# Nanobody substitutions against an Algoriphagus DinB-like protein

The target is a DinB-like domain-containing protein from Algoriphagus.

Target sequence: MEEANRIKSLFAKQFDGKPWLGVNFTEKLQEVTPEMAAYKITPDTNSIWEILNHIIGWREVVLQGFPQNGYITPSHNYLHPVENTSYLEWEHTLVRLKDSQQDWTEFFETLDESIFDQPFGDKPYTYYELMLGILHHDIYHLGQISLLIKLIPKRLK

Starting nanobody, numbered sequentially along the chain: EVQLVESGGGVVQPGGSLRLSCAASGFTFSRSYMYWYRQAAGIERELIASISHRLYILYVDSVKGRFTISRDNSENTMYLQMNSLRAEDTGLYYCARLKTPSDGYDAVGNYWGQGTLVTVSS

Modelled complex:
């Protein structure tokens, strides 16, 4: 209701609006080509593309987990290796992100705020904390993406 | 079991039209990303169009403006309307359901139809 609308607004601002932090997801991702997205600074670091798959995977699985009061963390942690680095495959990844954003917007529009203080299954946090956790997760990884863009060699930009 | 069955292929003259259908079963079609691929002789399958569950659509440049992908979730069916067909559109057309980042939770894999042949020749 009122608080759900505040959270929805923060989600929307961070995605493609004017957040207090000054950088939104869509604007930052416009700087990224498929070649940049696939690039690994070192073999042990995640690429921008792997981080984005991870963001999308968690957005999807958490939302799907709300009706069943739980989710299972897979061993790959949604850090899927990127084998097809074509422009079309990158565009497809961005479509999945947009889909997830619309799914979360609809969820906030229809949720009953009585769930906010309820424990989420056997986890040490509430539904409210998990919802804000997804927003924090987006911001955390946007910071990583922003840094990686700066570290990627100029020849790839 | 997951099944994808394409239909609507055939022989058509250049400039002609065909409408392909993909009947789906064995998974939640309305929550799935659906794809059309094509394969010309001696070439790997190429993605030509995709449609998300929120109806975001992508086309490869060579078919933009000529092909239209759509879906009917009530009939578990995806379509490809192909207009202004050219000789280079000849090939075997596949519908596909491919796994998403969240599939490790849902455990649904990649599935392909058998293909439907499209031949554009005079």
């Amino acid at each position: 209701m009122e608080e759900a609308n505040r959270i929805k607004s923060l989600f929307a601002k961070q995605f493609d609006g004017k957040p207090w932090l000054g950088v939104n997801f869509t604007e930052k991702l416009q700087e990224v080509t498929p070649e940049m997205a696939a690039y690994k600074i070192t073999p042990d670091t995640n690429s921008i593309w792997e981080i984005l798959n991870h963001i999308i995977g968690w957005r999807e699985v958490v939302l799907q987990g709300f009706p069943q009061n739980g989710y299972i963390t897979p061993s790959h942690n949604y850090l899927h290796p990127v084998e097809n680095t074509s422009y079309l495959e990158w565009e497809h990844t961005l479509v999945r992100l947009k889909d997830s954003q619309q799914d979360w917007t609809e969820f906030f529009e229809t949720l009953d705020e009585s769930i906010f203080d309820q424990p989420f299954g056997d986890k040490p946090y509430t539904y409210y904390e998990l919802m804000l956790g997804i927003l924090h997760h987006d911001i955390y990884h946007l910071g990583q993406i922003s840094l990686l863009i700066k570290l990627i060699p100029k020849r790839l930009k | 079991e997951v099944q994808l069955v394409e239909s609507g292929g055939g022989v058509v003259q250049p400039g002609g039209s065909l409408r392909l259908s993909c009947a789906a079963s064995g998974f939640t079609f309305s929550r799935s990303y659906m794809y059309w691929y094509r394969q010309a002789a001696g070439i790997e399958r190429e993605l030509i169009a995709s449609i998300s569950h929120r109806l975001y659509i992508l086309y490869v440049d060579s078919v933009k403006g000529r092909f239209t992908i759509s879906r009917d979730n009530s009939e578990n069916t995806m379509y490809l309307q192909m207009n202004s067909l050219r000789a280079e559109d000849t090939g075997l057309y596949y519908c596909a359901r491919l796994k998403t980042p969240s599939d490790g939770y849902d455990a649904v894999g990649n599935y392909w139809g058998q293909g439907t042949l499209v031949t554009v020749s005079s």

Every structure and binding outcome here is a computed prediction, and none comes from measurement.

## Trial 1: V108P

Problem. Binder V108, in CDR3, has no steady contact with the target. Is V108P predicted to improve or worsen binding?

Solution. Neither; it looks neutral, so the starting design remains the template, the best design so far. Proline makes no steady contact either, and binder Y105 loses its packing against target Q68 at no evident cost.

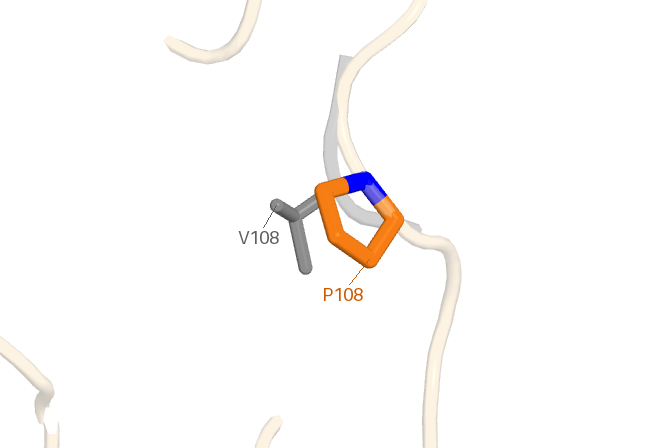
V108P, with the old side chain gray and the new one orange; target residues, blue in other close-ups, are too distant to appear. Throughout, dashed lines are the polar contacts of just the one model drawn; some don't hold up in repeat predictions, and the text doesn't count them.

## Trial 2: Y33K

Problem. Binder Y33, in CDR1, packs against target R96 and D99 and hydrogen-bonds to D99. Does Y33K send predicted binding up, down, or leave it flat?

Solution. Far down, and the template is kept. The variant cannot be placed confidently on the target, so its contacts are unknown. Lysine might pair with target D99, but it probably cannot replace the ring's packing, and target R96 may repel it.

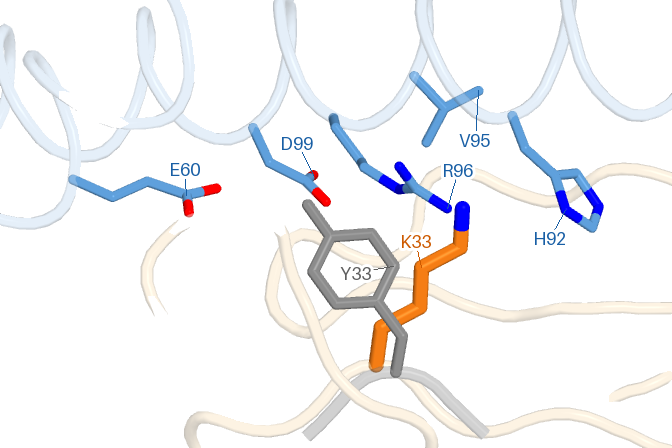
Y33K with target E60, H92, V95, R96 and D99.

## Trial 3: S102G

Problem. Binder S102, in CDR3, rests against target E60 and hydrogen-bonds to it. Can S102G be regarded as beneficial for predicted binding?

Solution. No, it is inconsequential, and the template stands. Glycine bonds to target E60 through its backbone, which may make up for the missing hydroxyl.

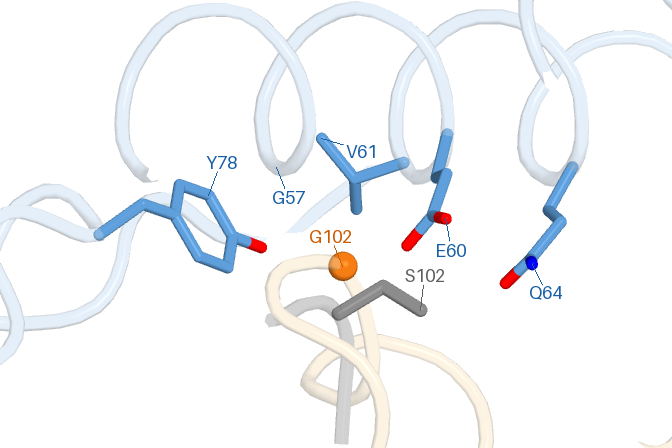
S102G with target G57, E60, V61, Q64 and Y78.

## Trial 4: Y56R

Problem. Binder Y56, in CDR2, lies against target V95, K98 and D99 and hydrogen-bonds to Q102. Does Y56R improve or worsen modelled binding?

Solution. It improves it, and Y56R enters the template. Arginine keeps the contacts with target V95, K98 and Q102 and forms a salt bridge with D99. That charge pairing likely outweighs the loss of binder H53's hydrogen bond to target D99 and of binder Y105's packing against target Q68.

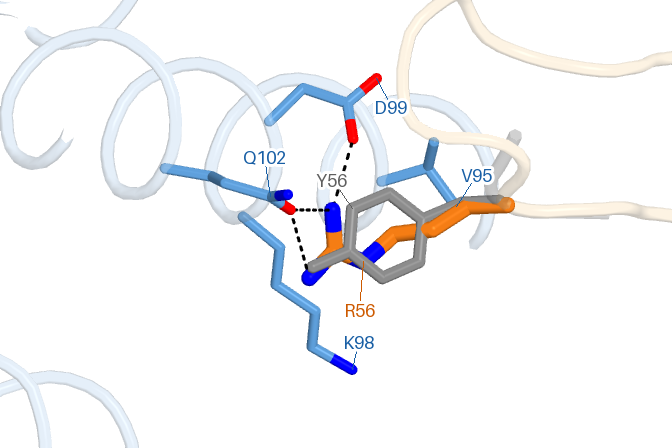
Y56R with target V95, K98, D99 and Q102.

## Trial 5: L58F

Problem. Binder L58, in CDR2, nestles among target L88, E91, H92 and V95. Up, down, or flat: how does L58F affect predicted binding?

Solution. Down, so leucine stays. Phenylalanine touches only target L88. Binder Y35 loses its hydrogen bond to target H92, although binder T100 gains packing against target R96. Both side chains are hydrophobic, so shape is the likely difficulty: the larger, flat ring seems to fit this helical surface less well.

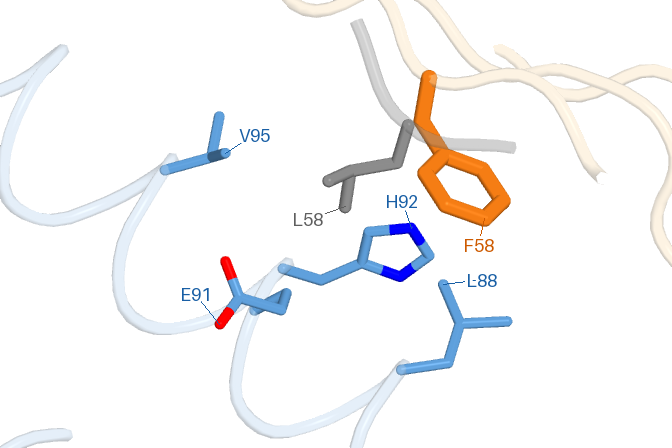
L58F with target L88, E91, H92 and V95.

## Trial 6: H53Y

Problem. Binder H53, in CDR2, contacts target D99 and D103 and hydrogen-bonds to D103. Is H53Y expected to benefit engagement of the target?

Solution. Yes, it is predicted to be beneficial, and it joins Y56R in the template. Tyrosine makes the same kinds of contact as histidine. Elsewhere, binder Y33 shifts its packing from target D99 to H92, and the backbone of binder P101 gains a hydrogen bond to target H80. The gain may reflect a resettling of the interface, though the contacts show no single cause.

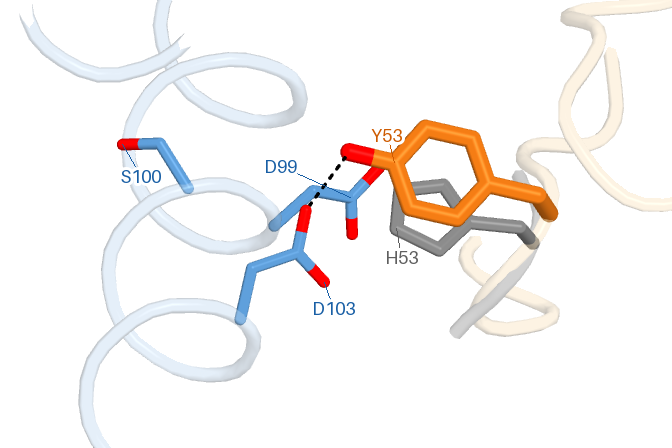
H53Y with target D99, S100 and D103.

## Trial 7: T100S

Problem. Binder T100, in CDR3, only grazes target E60 and R96. Does T100S improve or worsen computed binding?

Solution. Neither; it looks neutral, and the template is unchanged. Serine brushes the same residues, suggesting that threonine's methyl group contributes little. Binder P101 stops packing against target H80 without apparent penalty.

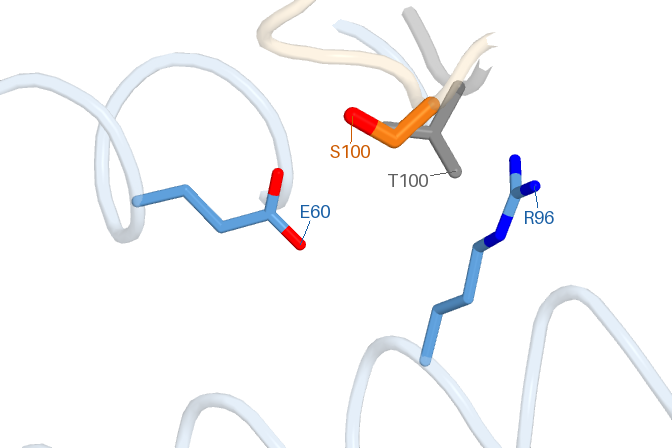
T100S with target E60 and R96.

## Trial 8: Y105P

Problem. Binder Y105, in CDR3, leans on target V61. With Y105P, is predicted binding up, down, or flat?

Solution. Flat, so the substitution is set aside. Proline has no lasting contact with the target, which suggests that the tyrosine's packing is dispensable.

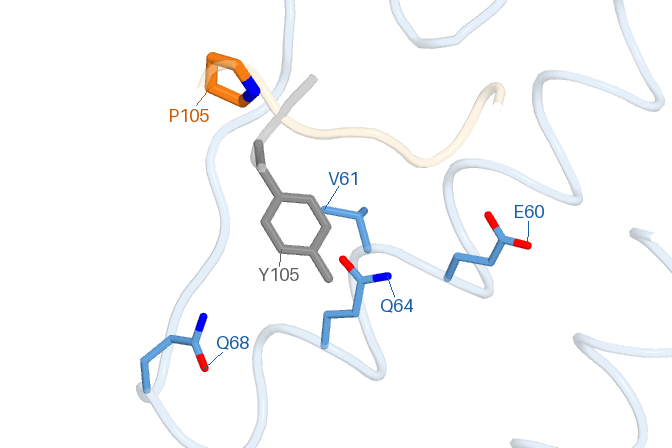
Y105P with target E60, V61, Q64 and Q68.

## Trial 9: R31Y

Problem. Binder R31, in CDR1, forms a salt bridge with target D103. Can R31Y be regarded as beneficial for modelled binding?

Solution. No, it is detrimental, and arginine stays. The salt bridge disappears, and tyrosine finds no steady partner. A long, positive side chain probably suits this acidic part of the target better than a neutral ring.

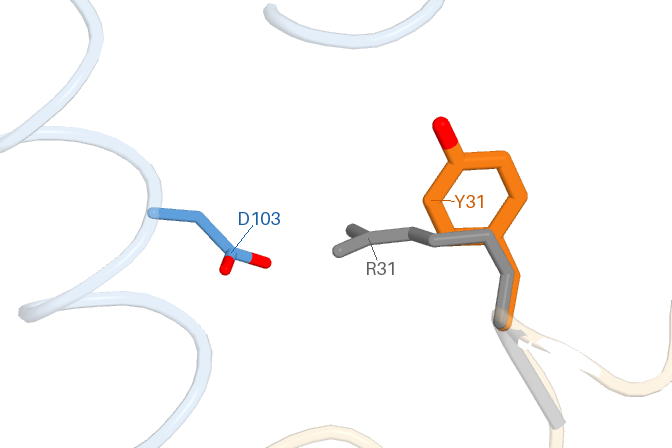
R31Y with target D103.

## Trial 10: Y33A

Problem. Binder Y33 now packs against target H92 and R96 and still hydrogen-bonds to D99. Is Y33A expected to improve or worsen binding?

Solution. It is predicted to worsen it greatly, so the template keeps tyrosine. Alanine makes no stable contact, and binder P101 loses its packing against target H80. Since neutral alanine and positive lysine both fare badly, the likely common cause is removal of the ring and its hydroxyl.

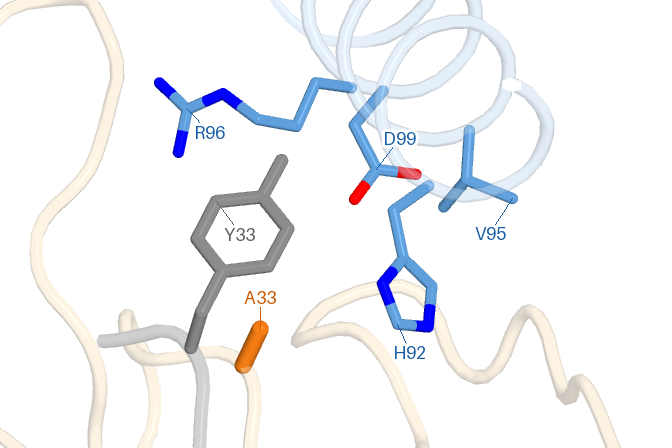
Y33A with target H92, V95, R96 and D99.

## Trial 11: Y105S

Problem. Binder Y105 still rests on target V61. Up, down, or flat: what does Y105S do to computed binding?

Solution. Flat, and the template holds. Serine only skims target H76. As with proline, removing the ring seems to cost little here.

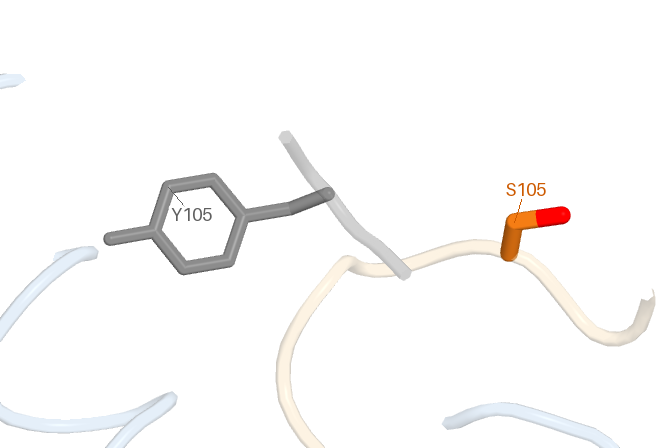
Y105S, with the old binder laid onto the new pose and no target residue near enough to draw.

## Trial 12: P101Y

Problem. Binder P101, in CDR3, packs against target H80 and R96, and its backbone hydrogen-bonds to H80. Is P101Y beneficial for predicted engagement of the target?

Solution. No, it is inconsequential and is not carried forward. Tyrosine retains only the packing against target H80. Either the larger ring compensates, or proline's other contacts matter little.

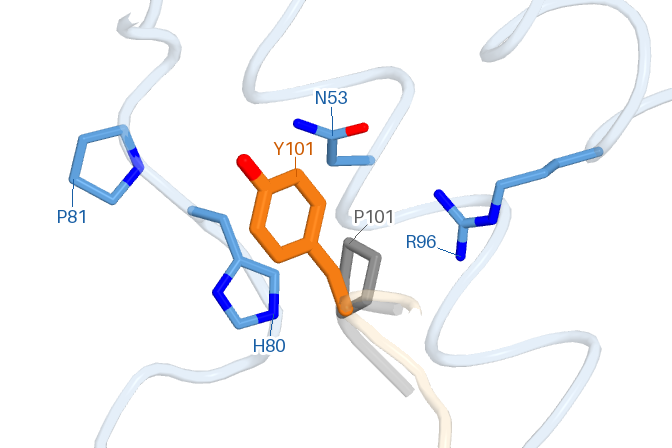
P101Y with target N53, H80, P81 and R96.

## Trial 13: R54Y

Problem. Binder R54, in CDR2, lies along target D99, Q102 and D103 and forms salt bridges with D103 and E106. Does R54Y improve or worsen predicted binding?

Solution. It worsens it sharply, and the template is retained. No reliable bound arrangement emerges, so the explanation rests on the old contacts. Tyrosine cannot supply the charge pairing that probably anchors this loop.

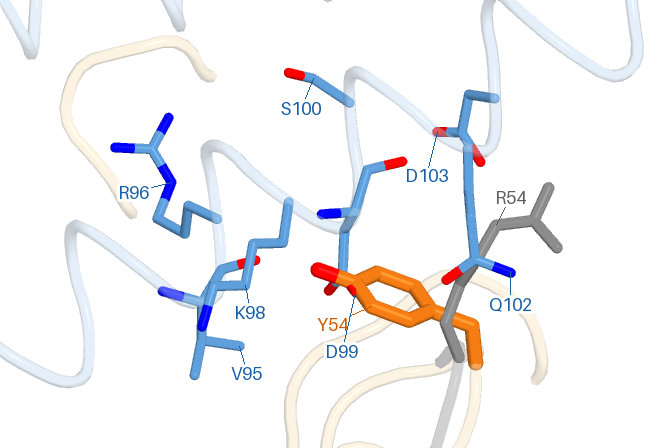
R54Y laid onto the earlier design's pose, with target residues including D99, Q102 and D103.

## Trial 14: P101K

Problem. Binder P101 still contacts target H80 and R96, with its backbone bonded to H80. Is modelled binding up, down, or flat with P101K?

Solution. Flat, so proline remains. Lysine trades those contacts for a salt bridge with target E89, while binder S102 stops packing against target E60. Taken with P101Y, this suggests a tolerant position, where a new salt bridge need not bring a net gain.

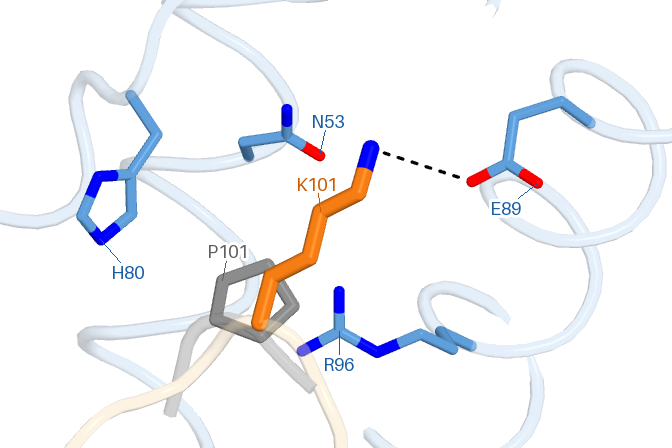
P101K with target N53, H80, E89 and R96.

## Trial 15: N110L

Problem. Binder N110, in CDR3, makes no sustained contact with the target. Can N110L be regarded as beneficial for predicted binding?

Solution. Yes, it is beneficial, and it enters the template. Leucine makes no sustained contact either, but other contacts shift. Binder Y33 and L98 gain packing against target D99 and R96, respectively, and binder D106 hydrogen-bonds to the backbone of target S75. Binder R54 loses its packing against target D103, and binder P101 lets go of target H80. The effect seems indirect, perhaps a reshaping of CDR3, but the contacts do not establish why it helps.

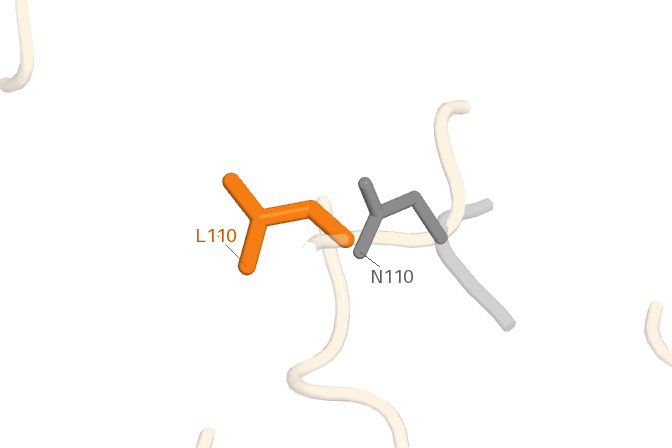
N110L, with no target residue near enough to draw.

## What this target wants from a binder

The best design carries Y56R, H53Y and N110L. It is predicted to bind far better than the starting nanobody, and its interface is modelled with confidence.

Final sequence: EVQLVESGGGVVQPGGSLRLSCAASGFTFSRSYMYWYRQAAGIERELIASISYRLRILYVDSVKGRFTISRDNSENTMYLQMNSLRAEDTGLYYCARLKTPSDGYDAVGLYWGQGTLVTVSS

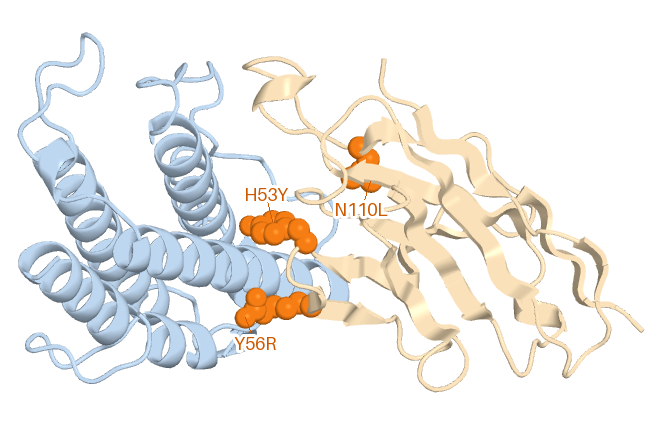
The final complex, with the target pale blue, the binder pale orange and the substituted side chains as orange spheres.

The predictions favor positive side chains facing the target's acidic helical patch of D99, D103 and E106, supplied by arginines at binder positions 31, 54 and 56. They also favor tyrosines that both pack and hydrogen-bond at binder positions 33 and 53, and leucine at 58 against target L88, E91, H92 and V95. Binder Y35, L47 and S52 contact the target too, but their importance is untested.

In the binder's CDR3, leucine is preferred to asparagine at 110, while positions 100, 101, 102, 105 and 108 tolerate the substitutions tried without gaining from them. The predictions argue against losing the charge of binder R31 or putting a bulky ring at 58, and most strongly against giving up the ring of Y33 or the salt bridges of R54.